Residue replacements in a minibinder modelled against the C-terminal domain of a McjB-type protein

Target, microcin J25-processing protein McjB, C-terminal domain-containing protein, from Sphingomonadaceae: MLHRAFCRSAGRLIAFLEHNRGGNSDGEKLKFPYSRLFPQNCCEGVSAIFSILLAEKYGLKDVAIIRGTDPGPYEHHFWVRAGGRIYDLTAQQFGGLEPVFGALEHPLAVKFSDQTERGETDAVDRDEIIALYHRDIIPF

Starting minibinder, 67 residues: SELPEAIEKAIRKAERGEHTPEEAEAILDRLIAEAITKGAPEKFVGFVKRKKQMLVAYLEEEERLRQ

Here is the predicted structure of the unmutated complex.
Amino acid sequence: MLHRAFCRSAGRLIAFLEHNRGGNSDGEKLKFPYSRLFPQNCCEGVSAIFSILLAEKYGLKDVAIIRGTDPGPYEHHFWVRAGGRIYDLTAQQFGGLEPVFGALEHPLAVKFSDQTERGETDAVDRDEIIALYHRDIIPF
Amino acid sequence: SELPEAIEKAIRKAERGEHTPEEAEAILDRLIAEAITKGAPEKFVGFVKRKKQMLVAYLEEEERLRQ
């Protein structure tokens, strides 16, 4: 099933982002706004990376980045809809949540009730992400 | 309507490294002052101030790590 493959890819990406944020003698292998703080504050960049790599690895065309807004405090959160299912690789930044892997509905949809779709975002460099994937630097 | 877009653009430019922490802070302080003058909701102003604080702190740490 495609969603099982997407879940495995999501898990590999999370593990990479966790190691990438810590840095080493070579520094971060992939740098984007707030990447050092993963999973905090980087939901747009992570959603972009996941959507780019779903398209690149699987040829998936049914992928969208969702921006949800909590209208009270004006807080934003980003996640991915892919193949009719929800993926949120930064949901664990919210207390009591785990990453969302292929859910039919986002557990935070009521909180982030004002939602818009985005086709692309400039939070990351698309060509850089694709190149790092083909060089086996970003596991997916 | 144009002011929220200007704020979003300023944040993204700074996130990309187009501004020093000091430049980003000055730009956002000016936009926050403009928002207050135009009567923007307090919760919106609070949101932008929180974003500014987080962004400036992030950029200061980026500068430190480059040394």

McjB proteins are proteases that remove the leader peptide from lasso peptide precursors. The starting minibinder was modelled against the target with helices 1 and 3 forming the interface. The site mixed charged and aromatic surface: target Lys31, Arg36 and Arg67 were basic, target Glu44, Glu75 and Asp122 were acidic, and target Tyr34 and Tyr74 offered aromatic faces, with Pro33 and Pro73 in neighboring loops. On binder helix 1, Glu8 paired with target Arg67, Arg12 with target Glu44 and Asp122, and Arg16 with Asp122, while Glu15 met Pro33 and Tyr34. On binder helix 3, Lys43, Phe44 and Phe47 covered target Tyr74, Arg50 paired with target Glu75, Met54 lay against Asn41, Tyr58 sat among Pro33, Tyr34 and Arg36, and Glu61, Glu62 and Leu65 gathered around Arg36. All structures here are models, and every effect reported rests on an interface score calculated by a structure prediction model, not on a measurement. Each variant was compared with the parent, meaning the best design up to that point.

The first variant, E8D/L55M/Y58F, combined one replacement on helix 1 with two on helix 3. It was strongly disfavored by the calculation, and the starting design remained the parent. In the parent, Glu8 formed a salt bridge with target Arg67, Leu55 only grazed Tyr34, and Tyr58 lay against Pro33, Tyr34 and Arg36 while hydrogen bonding to the backbone of Tyr34. The variant could not be placed reliably, so its new contacts could not be read. Y58F removed the hydroxyl needed for that hydrogen bond, which may have contributed, but the three replacements were not separated.

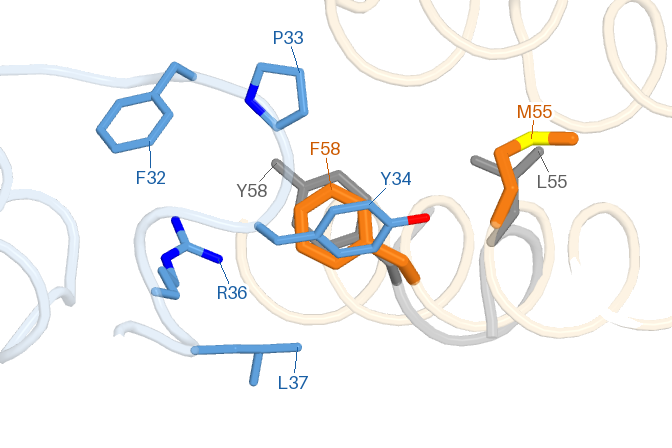
Close-up of Y58F and L55M with target residues Phe32, Pro33, Tyr34, Arg36 and Leu37; the old side chains are gray, the new ones orange and the target's residues blue. The close-ups each come from a single predicted structure, whose polar contacts are dashed; a bond that most other predictions lack is treated as absent in the text.

The next variant, R50M, changed one residue on helix 3. It was a predicted loss, so the parent was kept. Arg50 had formed a salt bridge with target Glu75 and a hydrogen bond to the backbone of Pro73; Met50 held no lasting contact with the target. The likely reason is that methionine, being uncharged, could not replace the pairing with Glu75. New contacts from binder Pro4 to Tyr74 and Glu8 to His76 did not make up for it, and Glu62 lost its salt bridge with Lys31.

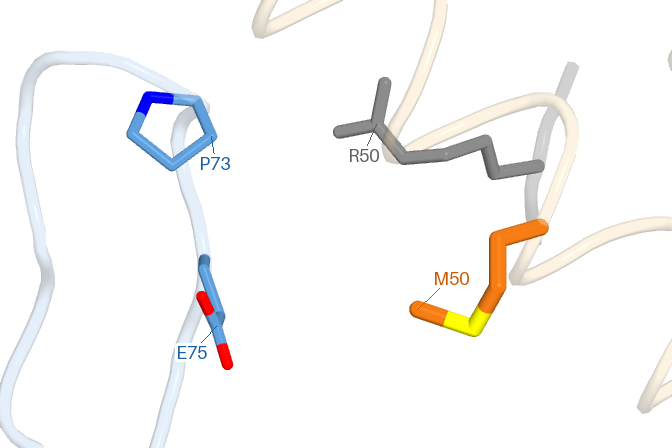
Close-up of R50M with target residues Pro73 and Glu75.

E8N/R12L/L55G then replaced two charged residues on helix 1 and a leucine on helix 3. The model rated this variant much less likely to bind, and the parent stood. Asn8 merely brushed Glu44, Arg67 and His76 where Glu8 had paired with Arg67. Leu12 still lay against target Glu44 and Asp122 but could not pair with them as Arg12 had. Gly55 gained a hydrogen bond from its own backbone to Tyr34. The loss of two charged partners is a plausible cause, though the share of each replacement is unknown.

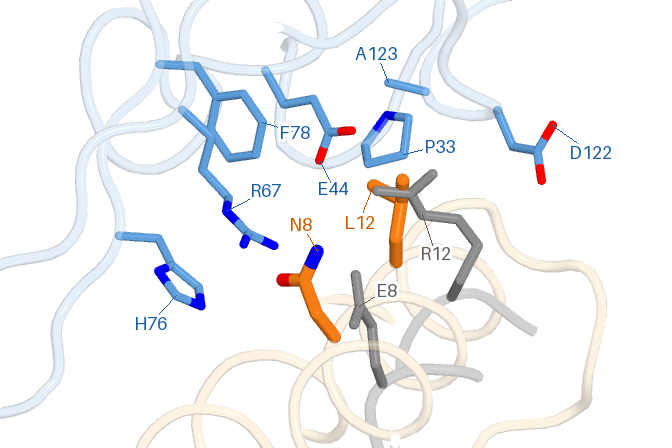
Close-up of R12L and E8N with target residues Pro33, Glu44, Arg67, His76, Phe78, Asp122 and Ala123.

R12A/R50Y/E62I replaced three charged residues, one on helix 1 and two on helix 3. This was a large predicted loss, and the parent was unchanged. Arg12 had paired with target Glu44 and Asp122, Arg50 with Glu75, and Glu62 with Lys31 and Arg36. No trustworthy arrangement of the variant emerged, so nothing can be said of where the new side chains went. Removing three sets of salt bridges at once probably weakened the interface, but the variant could not rank them.

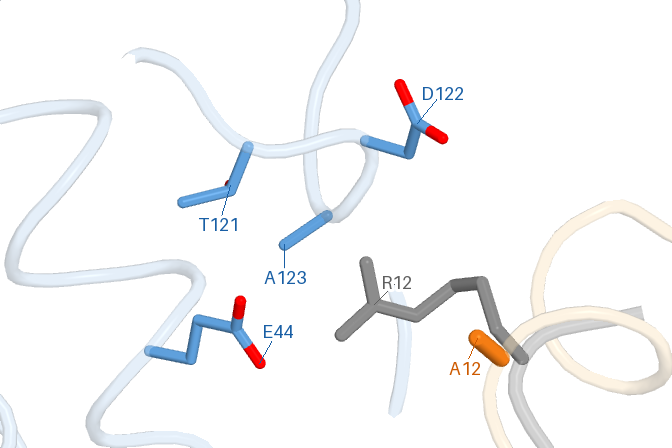
Close-up of R12A with target residues Glu44, Thr121, Asp122 and Ala123.

F47W exchanged one aromatic residue for a larger one on helix 3. The variant was favored by the calculation and became the new parent. Phe47 had lain against target Tyr74 and Glu75; Trp47 kept Tyr74 and reached His76 instead of Glu75. Binder Lys43 also gained a hydrogen bond to the backbone of Pro71. The wider aromatic surface of tryptophan plausibly suited the two neighboring rings of Tyr74 and His76.

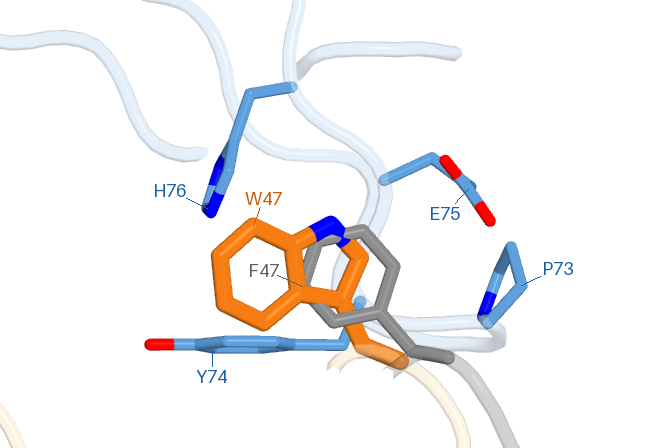
Close-up of F47W with target residues Pro73, Tyr74, Glu75 and His76.

With Trp47 in place, E15T/R16F/E62D altered two adjacent residues on helix 1 and one on helix 3. It was a predicted loss, and the Trp47 parent was retained. Glu15 had touched Pro33 and Tyr34, with a hydrogen bond to Tyr34; Thr15 shifted to Lys31, Phe32 and Pro33, and its backbone hydrogen bonded to Lys31. Arg16, in only slight contact with Asp122, became a phenylalanine in equally slight contact with Lys31 and Phe32. Asp62 kept the salt bridge with Arg36 but not the one with Lys31. Glu8 also came close to target Glu44, a like charge that may have been unfavorable. No single replacement can be blamed.

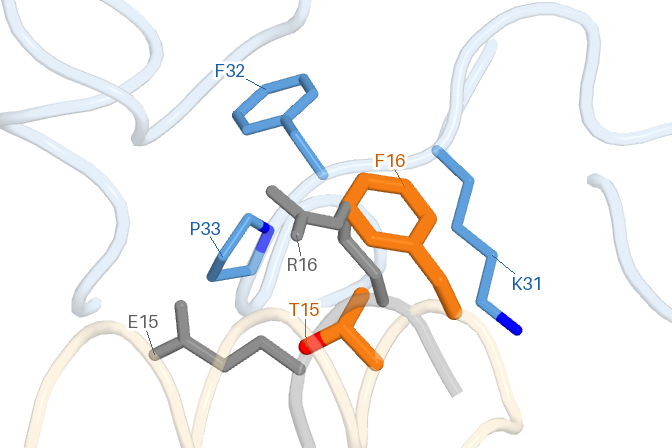
Close-up of E15T and R16F with target residues Lys31, Phe32 and Pro33, the old binder being laid onto the new pose.

R50K kept a positive charge at position 50 of helix 3. Even so, it was strongly disfavored by the calculation, and the parent was kept. Lys50 made no stable contact with the target, losing both the salt bridge with Glu75 and the hydrogen bond to the backbone of Pro73. Lys43 lost its hydrogen bond to the backbone of Pro71, and Met54 its contact with Tyr34. Positive charge alone was apparently not enough here; the larger head group of arginine may have mattered.

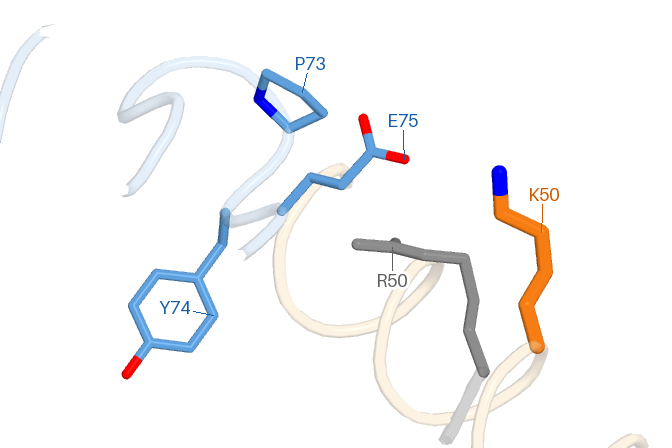
Close-up of R50K with target residues Pro73, Tyr74 and Glu75.

E15D/F44L/R50K joined that same lysine to a shorter acid on helix 1 and a non-aromatic residue on helix 3. The result was a large predicted loss, and the parent did not change. In the parent, Glu15 met Pro33 and Tyr34, Phe44 covered Tyr74, and Arg50 held Glu75. The model gave no dependable pose for the variant. As R50K alone had already been a large loss, this variant said little about E15D or F44L.

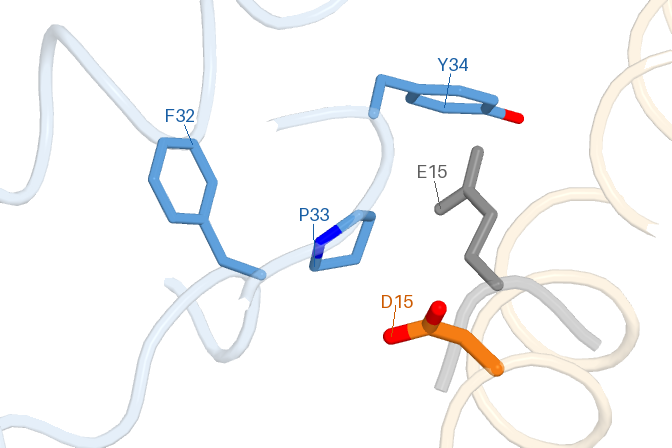
Close-up of E15D with target residues Phe32, Pro33 and Tyr34, the variant being laid onto the earlier design's pose.

P4E/E15A/Q53E placed a new acid near the start of helix 1, removed one farther along it, and added another on helix 3. This was a large predicted gain, and all three replacements were carried into the new parent. Pro4 had made no lasting contact; Glu4 formed a salt bridge with target Arg67 and hydrogen bonds to Tyr74 and His76. Ala15 still rested on Pro33 and Tyr34 without the hydrogen bond of Glu15. Neither Gln53 nor Glu53 held a steady contact. Elsewhere, Glu8 added a salt bridge with Arg118, and Arg50 a hydrogen bond to the backbone of Tyr74. The new charge pairing at position 4 was the clearest local change, but this variant alone could not assign the gain.

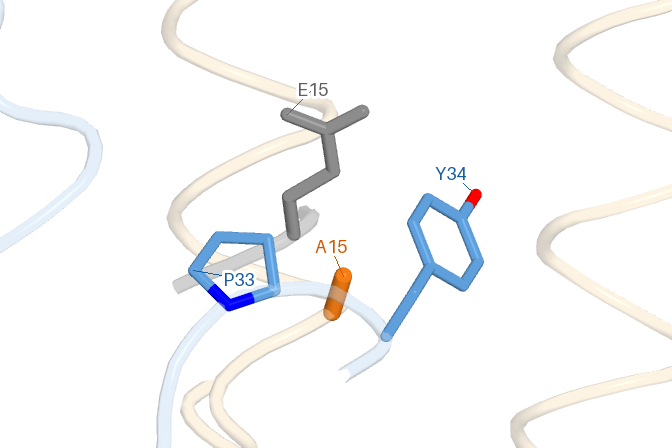
Close-up of E15A with target residues Pro33 and Tyr34.

E4Q tested position 4 on its own, exchanging the acid for its neutral counterpart of similar size. The variant was much less likely to bind, by the model, and Glu4 stayed in the parent. Gln4 kept the hydrogen bonds to Tyr74 and His76 but lost the salt bridge with Arg67. Lys43 and Arg50 also lost hydrogen bonds to the backbones of Pro71 and Tyr74, respectively. The negative charge therefore seemed to matter beyond the hydrogen bonding.

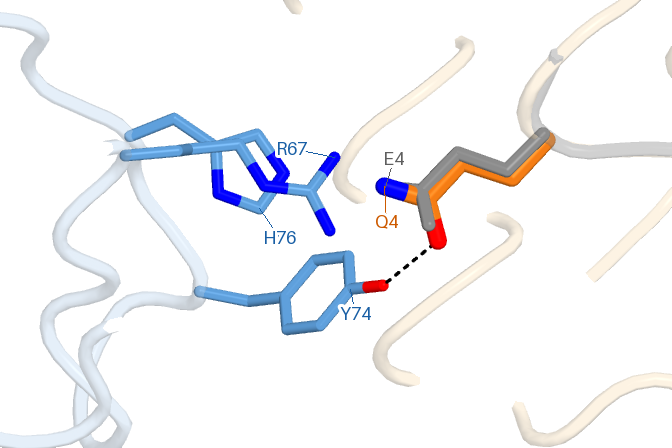
Close-up of E4Q with target residues Arg67, Tyr74 and His76.

E62Y put an aromatic residue in place of an acid near the end of helix 3. It was strongly disfavored by the calculation, and the parent remained. Glu62 had paired with target Lys31 and Arg36; Tyr62 lay against Arg36 with no salt bridge to either. Tyr58 also lost its contact with Arg36. A neutral side chain probably served this basic pair poorly.

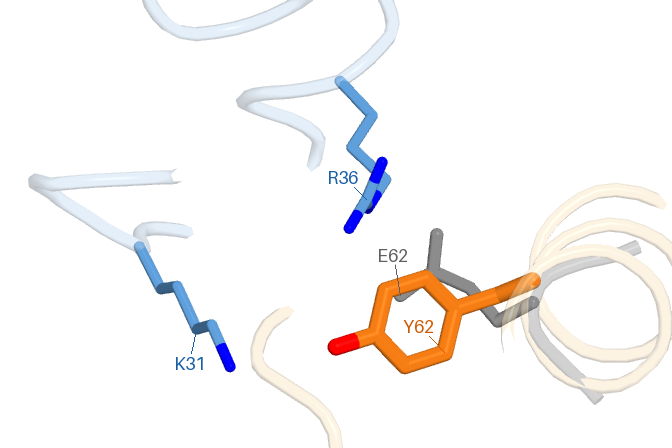
Close-up of E62Y with target residues Lys31 and Arg36.

L65F enlarged a nonpolar residue near the end of helix 3. The calculation gave a predicted loss, and Leu65 was kept. Phe65 still covered Arg36 and added contact with Asn24, while Tyr58 lost its contact with Arg36 and Arg50 its hydrogen bond to the backbone of Tyr74. The extra bulk may have disturbed the neighboring contacts.

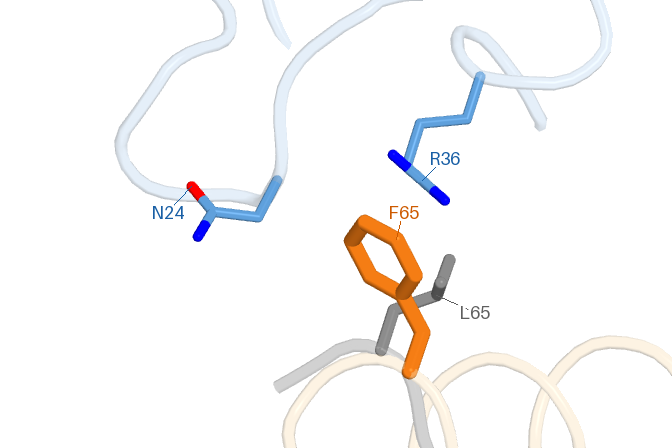
Close-up of L65F with target residues Asn24 and Arg36.

K51I replaced a charged residue on helix 3 with a nonpolar one. A large predicted loss followed, and the parent stood. Lys51 had made only fleeting contact with Tyr34, and Ile51 made no steady contact at all. The variant also lost the hydrogen bond from Glu4 to His76 and the salt bridge between Arg50 and Glu75. Why a residue so peripheral had this effect was not clear from the contacts.

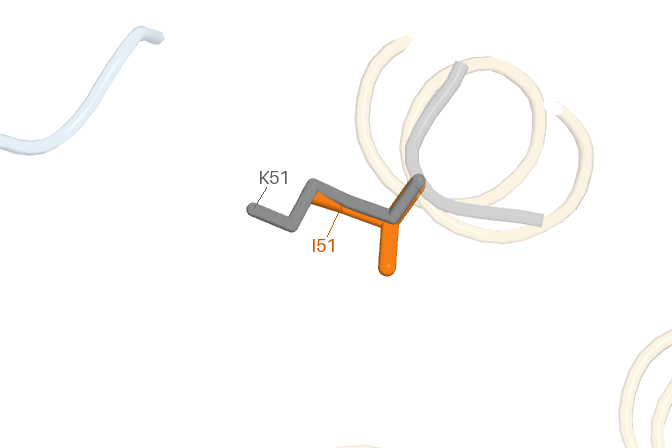
Close-up of K51I, with no target residue close enough to be drawn.

E62D shortened the acid at position 62 without altering its charge. The calculation found essentially no change, so the parent, with Glu62, was kept. Asp62 retained salt bridges with both Lys31 and Arg36, and the backbone of Tyr58 gained a hydrogen bond to Arg36. Preserved charge is the simplest explanation for the matching result.

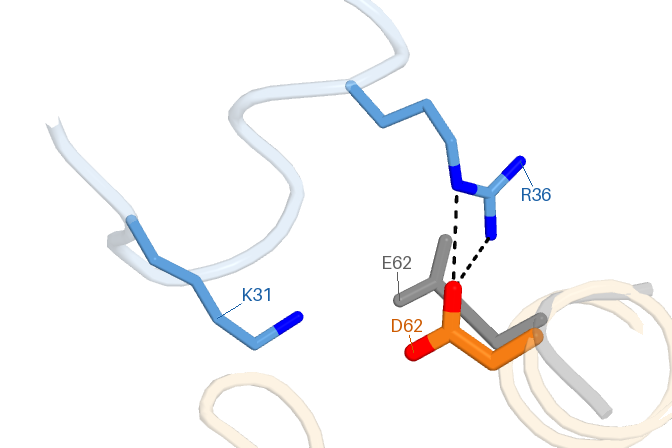
Close-up of E62D with target residues Lys31 and Arg36.

W47M replaced the tryptophan on helix 3 with a flexible nonpolar residue. It was a large predicted loss, and Trp47 was retained. Met47 still touched Tyr74 but no longer His76, and Arg50 lost both its salt bridge with Glu75 and its hydrogen bond to the backbone of Tyr74. The loss of aromatic surface probably counted against it.

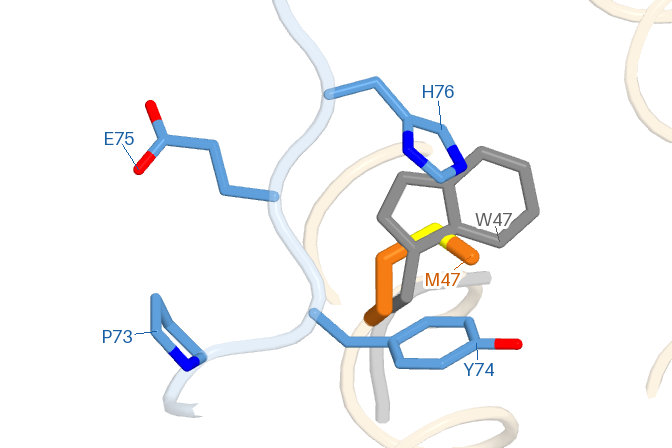
Close-up of W47M with target residues Pro73, Tyr74, Glu75 and His76.

E4P/E8L/I11V changed three residues along helix 1, removing two acids and trimming a nonpolar side chain. The calculation strongly disfavored the variant, leaving the parent in place. Pro4 touched Tyr74 but could not pair with Arg67, and Leu8 made only slight contact with Arg67 and Phe78 where Glu8 had paired with Arg67 and Arg118. Val11 stayed against Tyr34, as Ile11 had. Binder Glu5 formed new salt bridges with both arginines, yet the loss remained large. Having fewer acids near them may explain this, although the replacements were not tested apart.

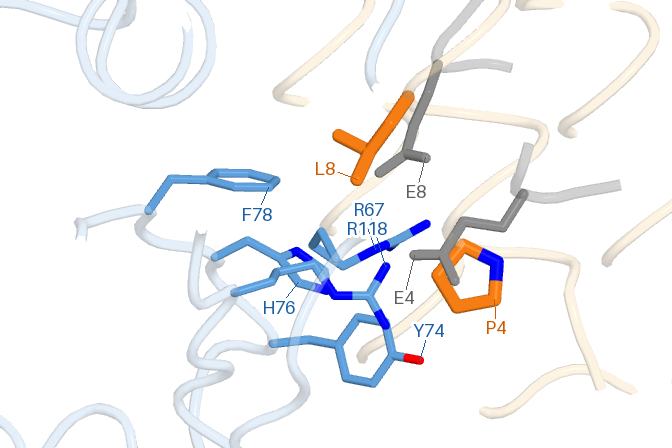
Close-up of E4P and E8L with target residues Arg67, Tyr74, His76, Phe78 and Arg118.

R12M tested position 12 on helix 1 by itself. The variant was less likely to bind, by the model, and Arg12 was kept. Arg12 had formed salt bridges with Glu44 and Asp122 and lain against Pro33, Asp122 and Ala123; Met12 kept only Pro33 and Ala123. Tyr58 and Glu61 gained contacts with Tyr34 and Arg36, but Lys43 and Arg50 lost backbone hydrogen bonds. The missing positive charge beside two acids was the likely cause.

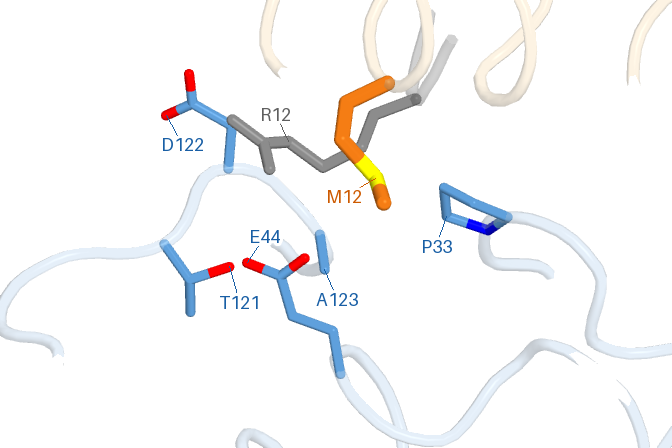
Close-up of R12M with target residues Pro33, Glu44, Thr121, Asp122 and Ala123.

E4K/W47Y/L55H reversed a charge on helix 1 and altered two residues on helix 3. It was a large predicted loss, and the parent was unchanged. Lys4 kept a hydrogen bond to Tyr74 but sat near Arg67, a like charge. Tyr47 still met Tyr74 and His76, and His55 gained contact and a hydrogen bond with Tyr34. Glu8 lost its salt bridge with Arg118. Repulsion at position 4 offered a reasonable explanation, but the effects of W47Y and L55H could not be isolated.

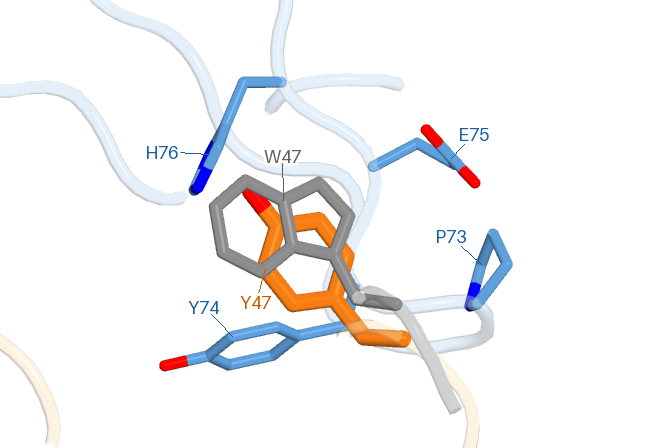
Close-up of W47Y with target residues Pro73, Tyr74, Glu75 and His76.

F44Q replaced an aromatic residue on helix 3 with a polar one. The calculation strongly disfavored it, and Phe44 stayed. Gln44 remained against Tyr74, Lys43 added contact there, and Lys51 formed a salt bridge with Glu75, while Ala15 lost its contact with Tyr34. A polar side chain was probably a poorer match for the face of Tyr74 than an aromatic ring.

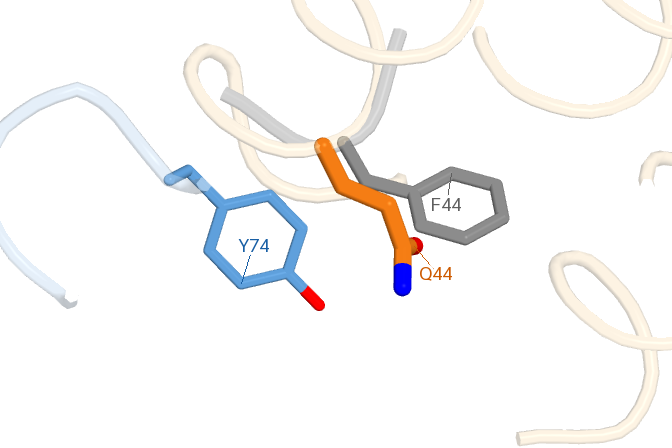
Close-up of F44Q with target residue Tyr74.

The best design overall was therefore the parent established by P4E/E15A/Q53E, which also carried F47W. It was a large predicted gain over the starting minibinder, with a confidently modelled interface; whether it binds in reality is unknown.

Final minibinder: SELEEAIEKAIRKAARGEHTPEEAEAILDRLIAEAITKGAPEKFVGWVKRKKEMLVAYLEEEERLRQ

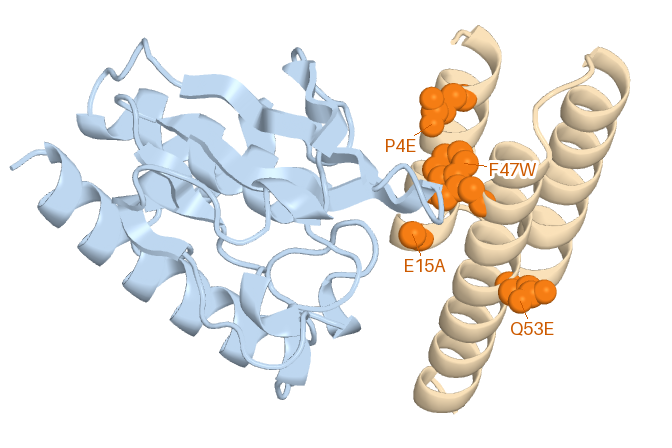
The whole final complex, with the target in pale blue, the binder in pale orange and the side chains that differ from the start shown as orange spheres.

Taken together, the predictions favored a binder that matched this target's charges on both helices and covered its aromatic residues between them. On helix 1, position 4 called for an acid facing target Arg67: glutamine alone was a large loss, and lysine and proline fared badly in combinations. Glu8 served the same basic area, though it was only ever replaced alongside other residues. Position 12 favored arginine, between target Glu44 and Asp122. Alanine at position 15 was part of a large gain, but its own contribution was not isolated.

On helix 3, position 47 favored tryptophan over phenylalanine and methionine against target Tyr74 and His76, and position 44 favored phenylalanine over glutamine on Tyr74. Position 50 favored arginine specifically, since both methionine and lysine lost the contacts with Glu75 and Pro73. Position 62 needed an acid near Lys31 and Arg36, with glutamate and aspartate about equal when exchanged alone. Leucine was preferred to phenylalanine at position 65, and lysine to isoleucine at position 51, the latter for reasons the contacts did not show. Tyr58 and Leu55 were replaced only in combinations, all of them predicted losses, so keeping them was the cautious choice. What the predictions advised against was neutralizing or reversing the paired charges, giving up aromatic surface over Tyr74, and assuming that lysine could stand in for arginine at position 50.